# Design review: a helical minibinder against a bacterial YcgL domain

The target is the bacterial YcgL domain-containing protein ENK38_02810, or possibly one domain of it. Its site combines a patch of strands with neighboring loops and a proline-rich tail.

Target sequence: MHCAIYRCSKRPETYLYVAISDGEADFSRLPEALLASLGRREHVMDLELTPERTLARVERDEVVKALAEQGFFLQMPPPIPEI

Starting binder, a 94-residue minibinder: MIEELIKEANELIEETENLIEETREAFKAGASKKELKKIYKAAKKLEKEITKLAKKVQKVAQHEQIDELIKAFFDLNESKFFVRIAMKKLKERL

Here is the predicted structure of the unmutated complex.
Amino acid sequence: MHCAIYRCSKRPETYLYVAISDGEADFSRLPEALLASLGRREHVMDLELTPERTLARVERDEVVKALAEQGFFLQMPPPIPEI
Amino acid sequence: MIEELIKEANELIEETENLIEETREAFKAGASKKELKKIYKAAKKLEKEITKLAKKVQKVAQHEQIDELIKAFFDLNESKFFVRIAMKKLKERL
Repeated sequence: MHCAIYRCSKRPETYLYVAISDGEADFSRLPEALLASLGRREHVMDLELTPERTLARVERDEVVKALAEQGFFLQMPPPIPEI
Repeated sequence: MIEELIKEANELIEETENLIEETREAFKAGASKKELKKIYKAAKKLEKEITKLAKKVQKVAQHEQIDELIKAFFDLNESKFFVRIAMKKLKERL
């Protein structure tokens, strides 16, 4: 599975993964309200989600499942450390 | 090259952990504004170093999809986020 990863202007450390279809990120399955709430998208990278791939803060299988079921995955910010 | 980027990333991540702990301890001890300003300057420098390295790692990771590089990109941005939180809290006390 191939996806595009975006950084969101309104949400620090929030990443949007979108399935790539025919060489392009497919936003047709994303709710318009979701897109508006995230602000401008800045492309970070395209990523191949192979069975062997490990991700830093999310499980590869969770991302693949979300992309298949709803067309996107939203990676939330990390827990804020107490200072 | 790739190994050096990962090593540099891990060093900045560790520096971030140390900065967060130093900031926490300074607040707990009621550190002077002079001491807080010193930590703030270190945090500002670290934030710039993380930003530069994260951009370099992102560029390489786009072409070389190695799990460790991809992880380093996200870890660096997480560290930057934590440093910025510390900077904000320090600034409020200065």

Every structure and binding outcome here comes from computation, not experiment.

In the starting model, the binder's third helix makes most of the contacts, running from the target loop around Arg53, across strand residues such as Ile5 and Tyr15, to the tail around Pro78. The second helix and the loop after it meet the target strand from Val44 to Glu48, while the first helix reaches target Glu82 and Ile83. Each trial edits the template, meaning the best binder so far, and is judged against it.

## The target's tail and central strands

Trial 1 makes K89R. Compared with the template, the edited binder shows about the same predicted affinity. Binder Lys89 rests against target Ile83, whereas arginine only grazes target Ile80, Pro81 and Ile83. Elsewhere, binder Arg24 gains packing with target Ile83 and binder Phe81 loses it with target Ile80. These shifts may offset one another, and Lys89 stays.

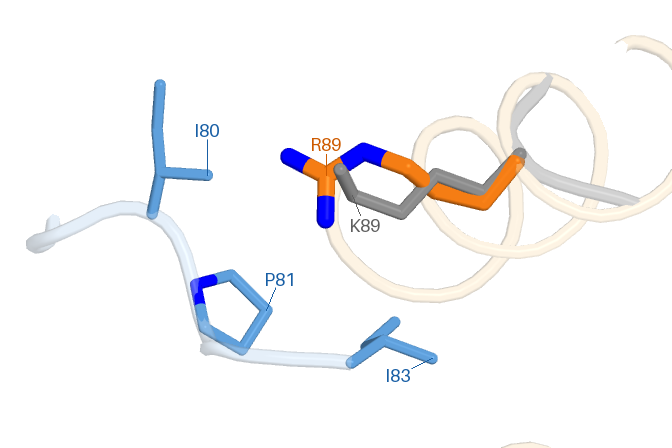
K89R beside target Ile80, Pro81 and Ile83, with the old side chain in gray, the new one in orange and target residues in blue. Throughout, dashed lines are the polar contacts of just the one model drawn; only those that persist from model to model count as bonds in the text.

Trial 2 makes F82W, and the predicted consequence for complex formation is a loss. Binder Phe82 lies against target Pro78 and Pro81, but tryptophan keeps only Pro81, and neighboring binder Phe81 comes away from target Pro12. Aromatic rings generally pair well with proline, so the difficulty is probably the fit of the larger ring. The edit is dropped.

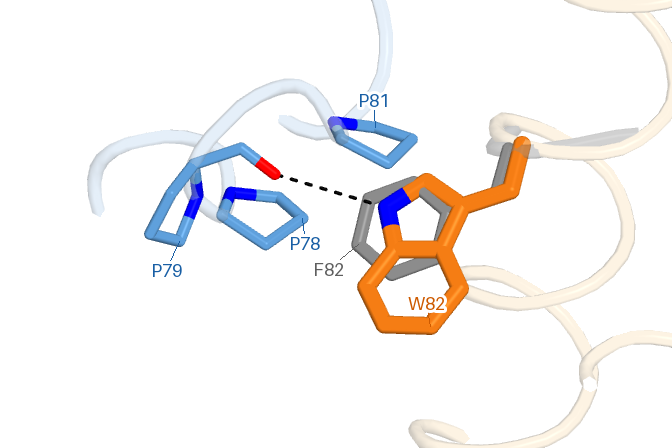
F82W with target Pro78, Pro79 and Pro81.

Trial 3 combines F74M/E78T. Should the pair be adopted, the target is expected to be held more weakly. Binder Phe74 covers target Ile5 and Tyr15, while methionine reaches only Tyr15. Binder Thr78 still meets target Pro78, but replaces the salt bridge to target Arg57 with hydrogen bonds to Arg57 and Glu13. Packing along target Val44, Met45 and Leu47 is rearranged and thinner, and binder Lys80 approaches the like-charged target Arg7. Poorer hydrophobic coverage may contribute, though the trial cannot separate the edits. Neither is kept.

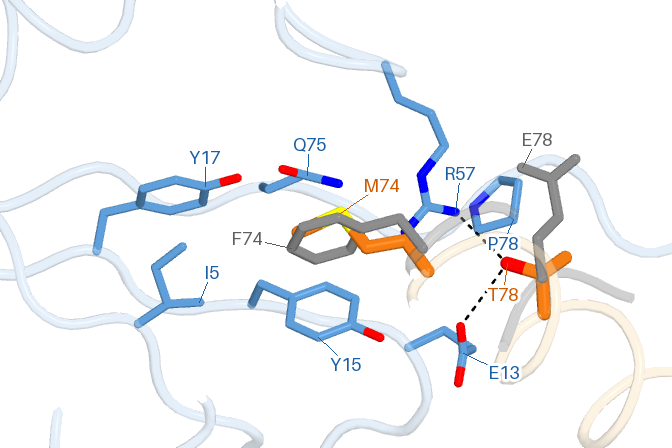
F74M/E78T with target Ile5, Glu13, Tyr15, Tyr17, Arg57, Gln75 and Pro78.

## The target loop around Arg53

In trial 4 it is D67E/I85V that is evaluated, and the result is a looser predicted binder than the template. Binder Glu67 retains aspartate's packing and its hydrogen bonds to target Thr54, but not the salt bridge to target Arg53. Binder Val85 keeps target Ile80 and adds Pro81. Binder Arg24 also picks up target Ile83, while binder Phe81 loses target Pro12. Glutamate may be too long for this loop, although this pair alone cannot establish that. Both edits are dropped.

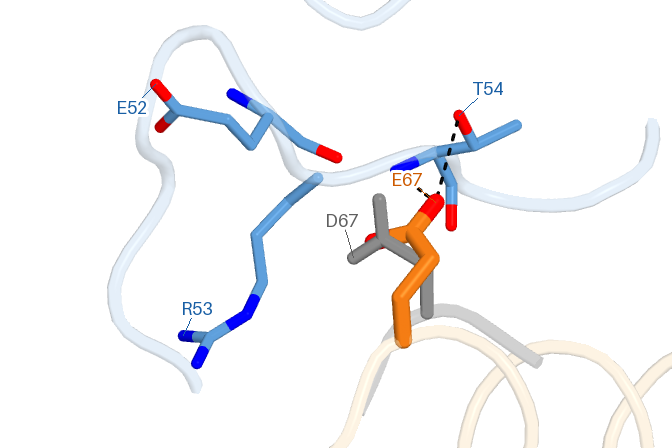
D67E with target Glu52, Arg53 and Thr54.

Under I66V, in trial 5, the modelled interface becomes neither appreciably stronger nor weaker. This binder loop residue only brushes target Arg53, as either isoleucine or valine, so removing a methyl group appears to cost little. The template keeps Ile66.

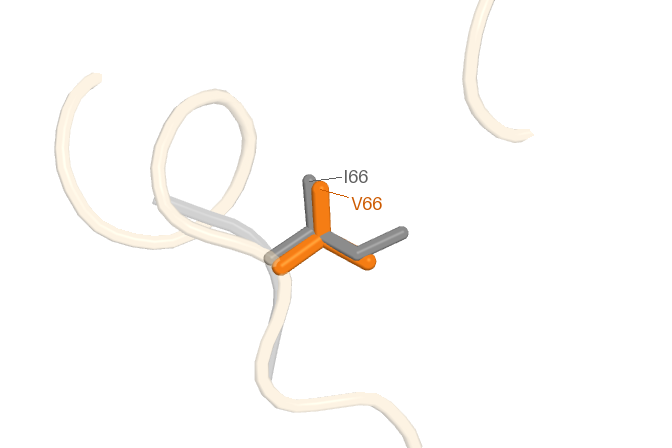
I66V, with no target residue close enough to be drawn.

## The surface around target Glu13, Arg57 and Pro78

Trial 6 makes E78A, and relative to the template the binder shows a gain in predicted affinity. Binder Glu78 forms a salt bridge with target Arg57 and leans on target Pro78. Alanine makes only glancing contact with these and with target Glu13, while binder Ile20 gains packing against target Pro81.

The local contacts alone do not explain the gain. One possibility is that a small, neutral, helix-favoring residue relieves crowding, or repulsion from target Glu13, by enough to outweigh the salt bridge. E78A enters the template.

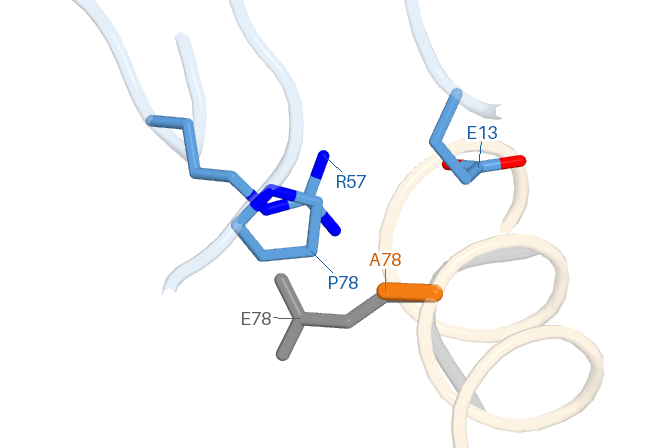
E78A with target Glu13, Arg57 and Pro78.

Trial 7 makes F81Y, with essentially no computed consequence for complex formation. Binder Phe81 sits among target Pro12, Glu13, Pro78 and Ile80. Tyrosine keeps all but Pro78, and binder Arg24 gains contact with target Ile83. The added hydroxyl finds no hydrogen-bond partner on the target, which may be why it brings no benefit. The edit is not kept.

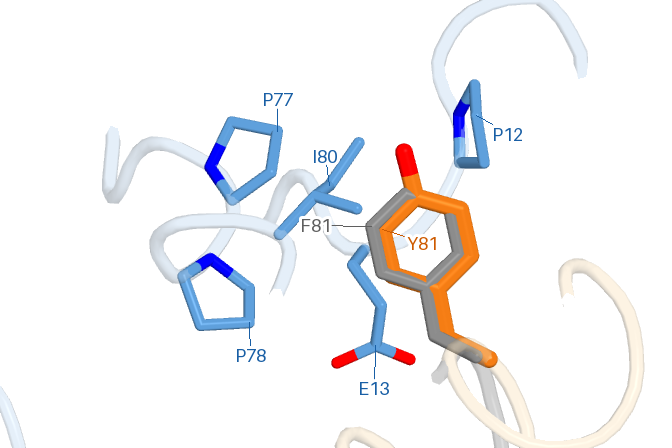
F81Y with target Pro12, Glu13, Pro77, Pro78 and Ile80.

Trial 8 pairs F27V/D75Y. If both are adopted, the target is predicted to be held about equally tightly. In the first helix, binder Val27 largely gives up the contact phenylalanine makes with target Ile83. In the third, binder Tyr75 lies against target Ala56 and hydrogen-bonds to its backbone, which aspartate hardly reaches. Binder Lys71 also engages target Thr54 and Leu55. A loss and a gain may cancel, or both may matter little. The template is unchanged.

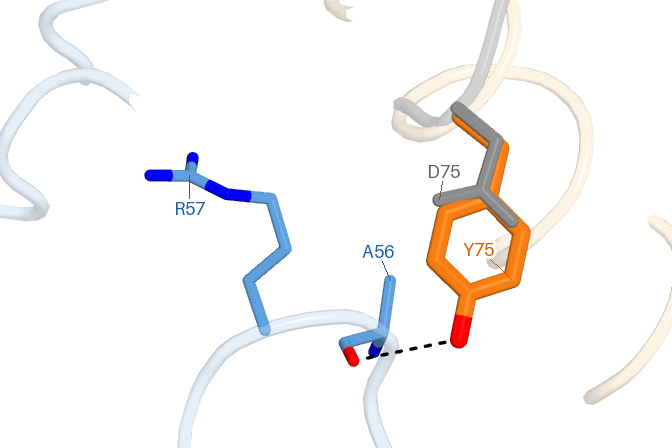
D75Y with target Ala56 and Arg57.

Trial 9 evaluates F81W, and the resulting binder is predicted to be tighter than the template. Tryptophan preserves phenylalanine's contacts with target Pro12, Glu13, Pro78 and Ile80 and extends to target Pro77. The backbone of binder Ala78 now hydrogen-bonds to target Glu13, and binder Arg24 settles against target Ile83. The broad indole plausibly spans the prolines of the loop and tail better than a single ring can. F81W joins E78A in the template.

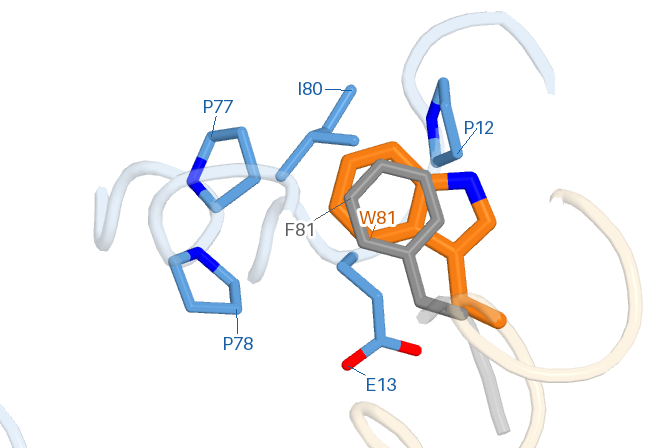
F81W with target Pro12, Glu13, Pro77, Pro78 and Ile80.

## Polar contacts at target Thr54 and Val44

Under D67E alone, in trial 10, the interface is predicted to become weaker. Binder Asp67 nestles against target Arg53 and Thr54, forming a salt bridge with the former and a hydrogen bond to the backbone of the latter. Glutamate still touches and hydrogen-bonds to Thr54, but loses that backbone bond and its hold on Arg53. Binder Phe74 also leaves target Ile5. Because the charge is unchanged, the extra side-chain length is the likely cause. The edit is dropped.

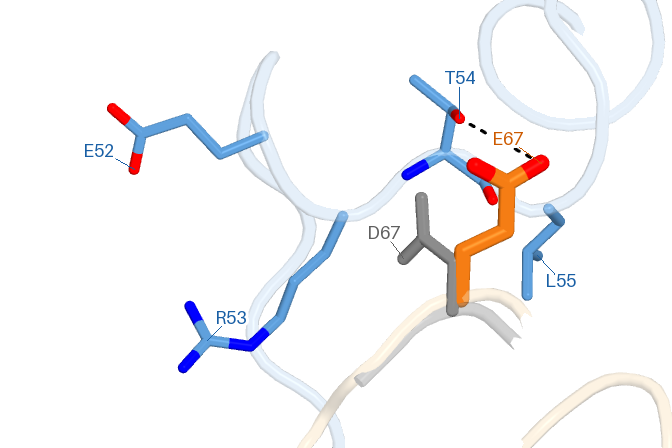
D67E with target Glu52, Arg53, Thr54 and Leu55.

Trial 11 makes Q58H in the second helix, and against the template the binder shows no real change in predicted affinity. Like glutamine, histidine contacts target Val44 and hydrogen-bonds to its backbone, so it seems able to do the same job. Binder Q62's side chain loses its packing with target Met45 at no evident cost. Binder Gln58 stays.

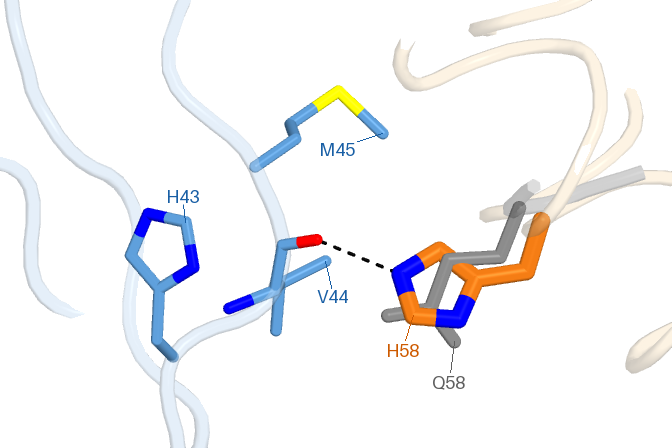
Q58H with target His43, Val44 and Met45.

## The aromatic face of the binder's third helix

Trial 12 combines A78R/W81L, and the predicted effect on complex formation is a large loss. Binder Arg78 touches target Pro78, but the backbone hydrogen bond to target Glu13 disappears. Binder Leu81 retains target Glu13 and Pro78 while giving up Pro12, Pro77 and Ile80. Farther away, binder Ile20 loses target Pro81 and binder Phe74 loses target Ile5. Leucine probably covers too little surface, and a bulky cation may be unwelcome near target Arg57, but their shares of the loss are unknown. Neither edit is kept.

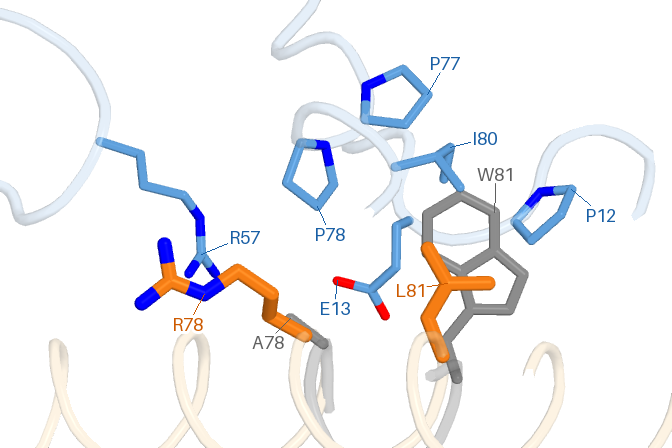
A78R/W81L with target Pro12, Glu13, Arg57, Pro77, Pro78 and Ile80.

Trial 13 makes F74W. Should it be adopted, the modelled hold on the target weakens. Tryptophan keeps phenylalanine's contacts with target Ile5 and Tyr15, and its backbone gains a hydrogen bond to target Arg57. However, binder Ala78 loses its backbone bond to target Glu13. The larger ring may nudge the helix out of position a turn away, so an added local contact need not help overall. Binder Phe74 stays.

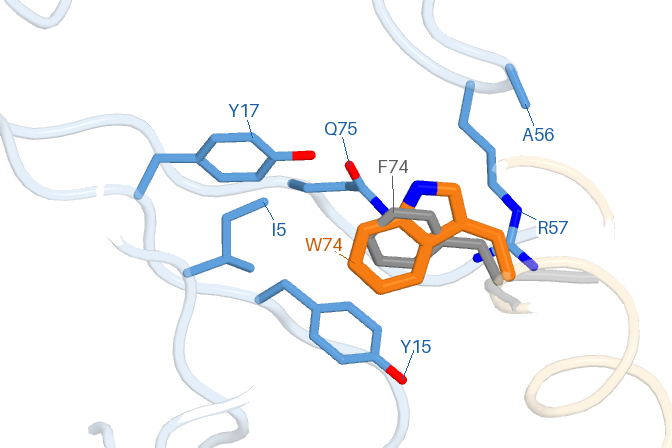
F74W with target Ile5, Tyr15, Tyr17, Ala56, Arg57 and Gln75.

In trial 14 it is F73H that is evaluated, giving a binder predicted to be looser than the template. Binder Phe73 lies over target Val44 and Met45, whereas histidine only skims these and target Arg7. A new contact between binder Ile70 and target Met45 does not make up the difference. The smaller, more polar ring seems a poor match for this hydrophobic patch, and the edit is dropped.

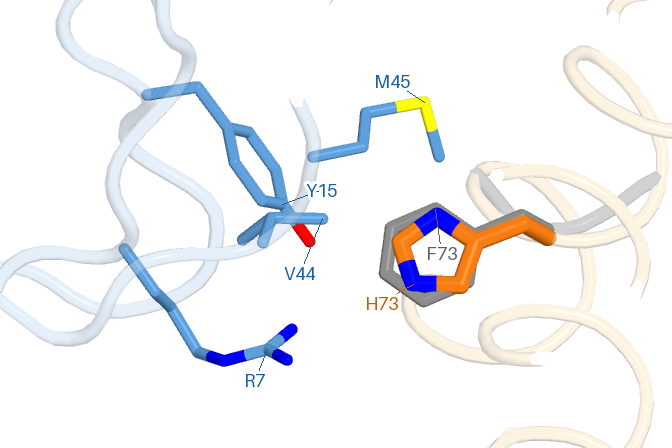
F73H with target Arg7, Tyr15, Val44 and Met45.

## The target strand and loop from Val44 to Ala56

Under D67N/D75N, in trial 15, the computed interface becomes stronger. Binder Asn67 gives up the salt bridge but stays against target Arg53 and Thr54, hydrogen-bonding to both and to the backbones of target Glu52 and Thr54. Binder Asn75 just reaches target Ala56, where aspartate has no consistent contact. Binder Ile70 gains target Arg53 and binder Lys71 gains target Thr54, while binder Gln65 loses its side-chain bond to Arg53.

Asparagine has aspartate's length but can also donate hydrogen bonds, which may suit the loop's exposed backbone. The contacts point toward binder position 67, but neither edit is tested alone, so the credit belongs to the pair. Both enter the template.

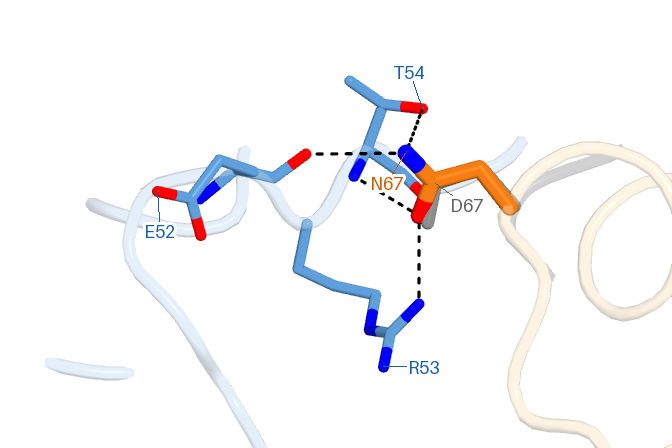
D67N with target Glu52, Arg53 and Thr54.

Trial 16 makes Q65W in the binder's loop, and the expected consequence for complex formation is a loss. Binder Gln65 hydrogen-bonds to the backbones of target Asp46 and Glu48 while resting on Leu47. Tryptophan spreads over target His2, Asp46, Leu47 and Glu48 but forfeits the Glu48 bond. Binder Gln58 and Phe74 gain packing too, with target Val44 and Ala56 respectively. An amide both donates and accepts hydrogen bonds, whereas indole only donates, and the extra packing apparently cannot compensate. Gln65 stays.

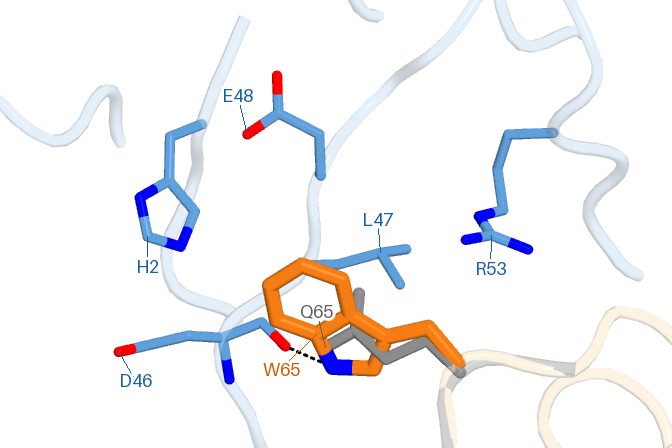
Q65W with target His2, Asp46, Leu47, Glu48 and Arg53.

Trial 17 makes Q62K in the second helix. If it is adopted, the target is expected to be held about as tightly. In the current template, binder Gln62 touches target Met45 and hydrogen-bonds to the backbone of target Val44. Lysine keeps only the Met45 contact, suggesting that this hydrogen bond contributes little on balance. The edit is not kept.

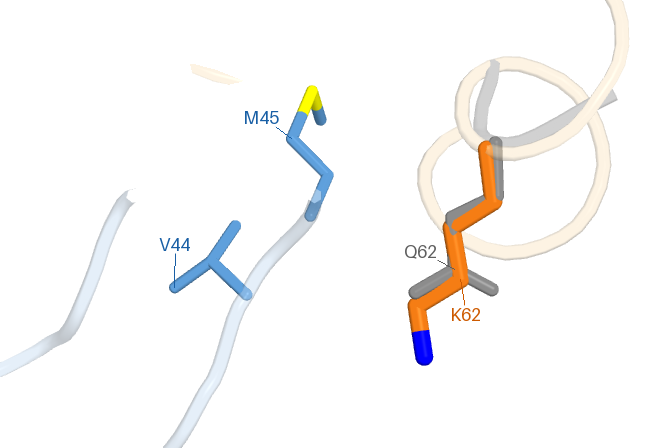
Q62K with target Val44 and Met45.

Trial 18 evaluates I66L, and the resulting binder is predicted to be about as tight as the template. Leucine, like isoleucine and valine at this binder loop position, makes only marginal contact with target Arg53. The exact shape of the aliphatic side chain seems unimportant here, and Ile66 stays.

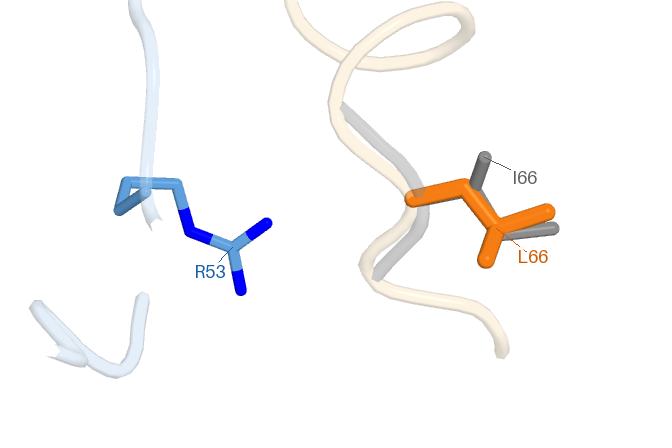
I66L with target Arg53.

## The interface as a whole

The best design is the template from trial 15, which carries D67N/D75N/E78A/F81W. It is predicted to bind far better than the starting design, and its interface is modelled with confidence.

Final sequence: MIEELIKEANELIEETENLIEETREAFKAGASKKELKKIYKAAKKLEKEITKLAKKVQKVAQHEQINELIKAFFNLNASKWFVRIAMKKLKERL

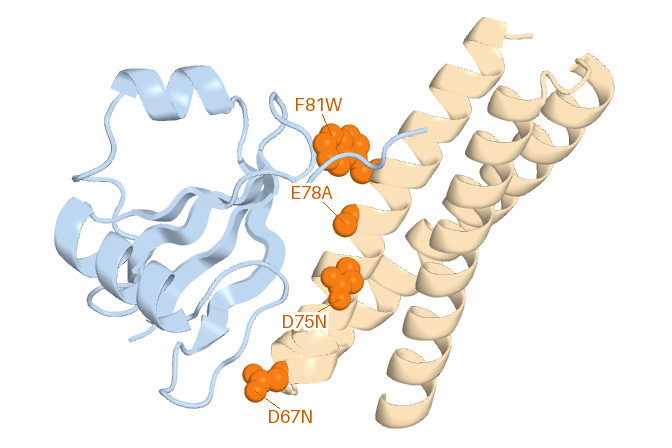
The whole final complex, with the target in pale blue, the binder in pale orange and the side chains that differ from the start as orange spheres.

The predictions favor a helix whose aromatic residues are each sized to their patch. Tryptophan is preferred at binder position 81, spanning target Pro12, Glu13 and the proline-rich tail. Phenylalanine is preferred at 73 over target Val44 and Met45, at 74 over target Ile5 and Tyr15, and at 82 against the tail prolines. Among these rings, binder position 78 does better with a small alanine than with a salt-bridging glutamate.

At the polar end, the predictions favor amides that meet the target's backbone: binder Gln65 along target Asp46 and Glu48, and the short binder Asn67, supported only together with Asn75, at the loop from target Glu52 to Thr54. Binder positions 58, 62, 66 and 89 tolerate the substitutions tried without benefiting from them.

The predictions argue against tryptophan at binder positions 65, 74 and 82, glutamate at 67 and histidine at 73. They also disfavor F74M/E78T and, most strongly, A78R/W81L, which gives up both the small residue at 78 and the broad ring at 81.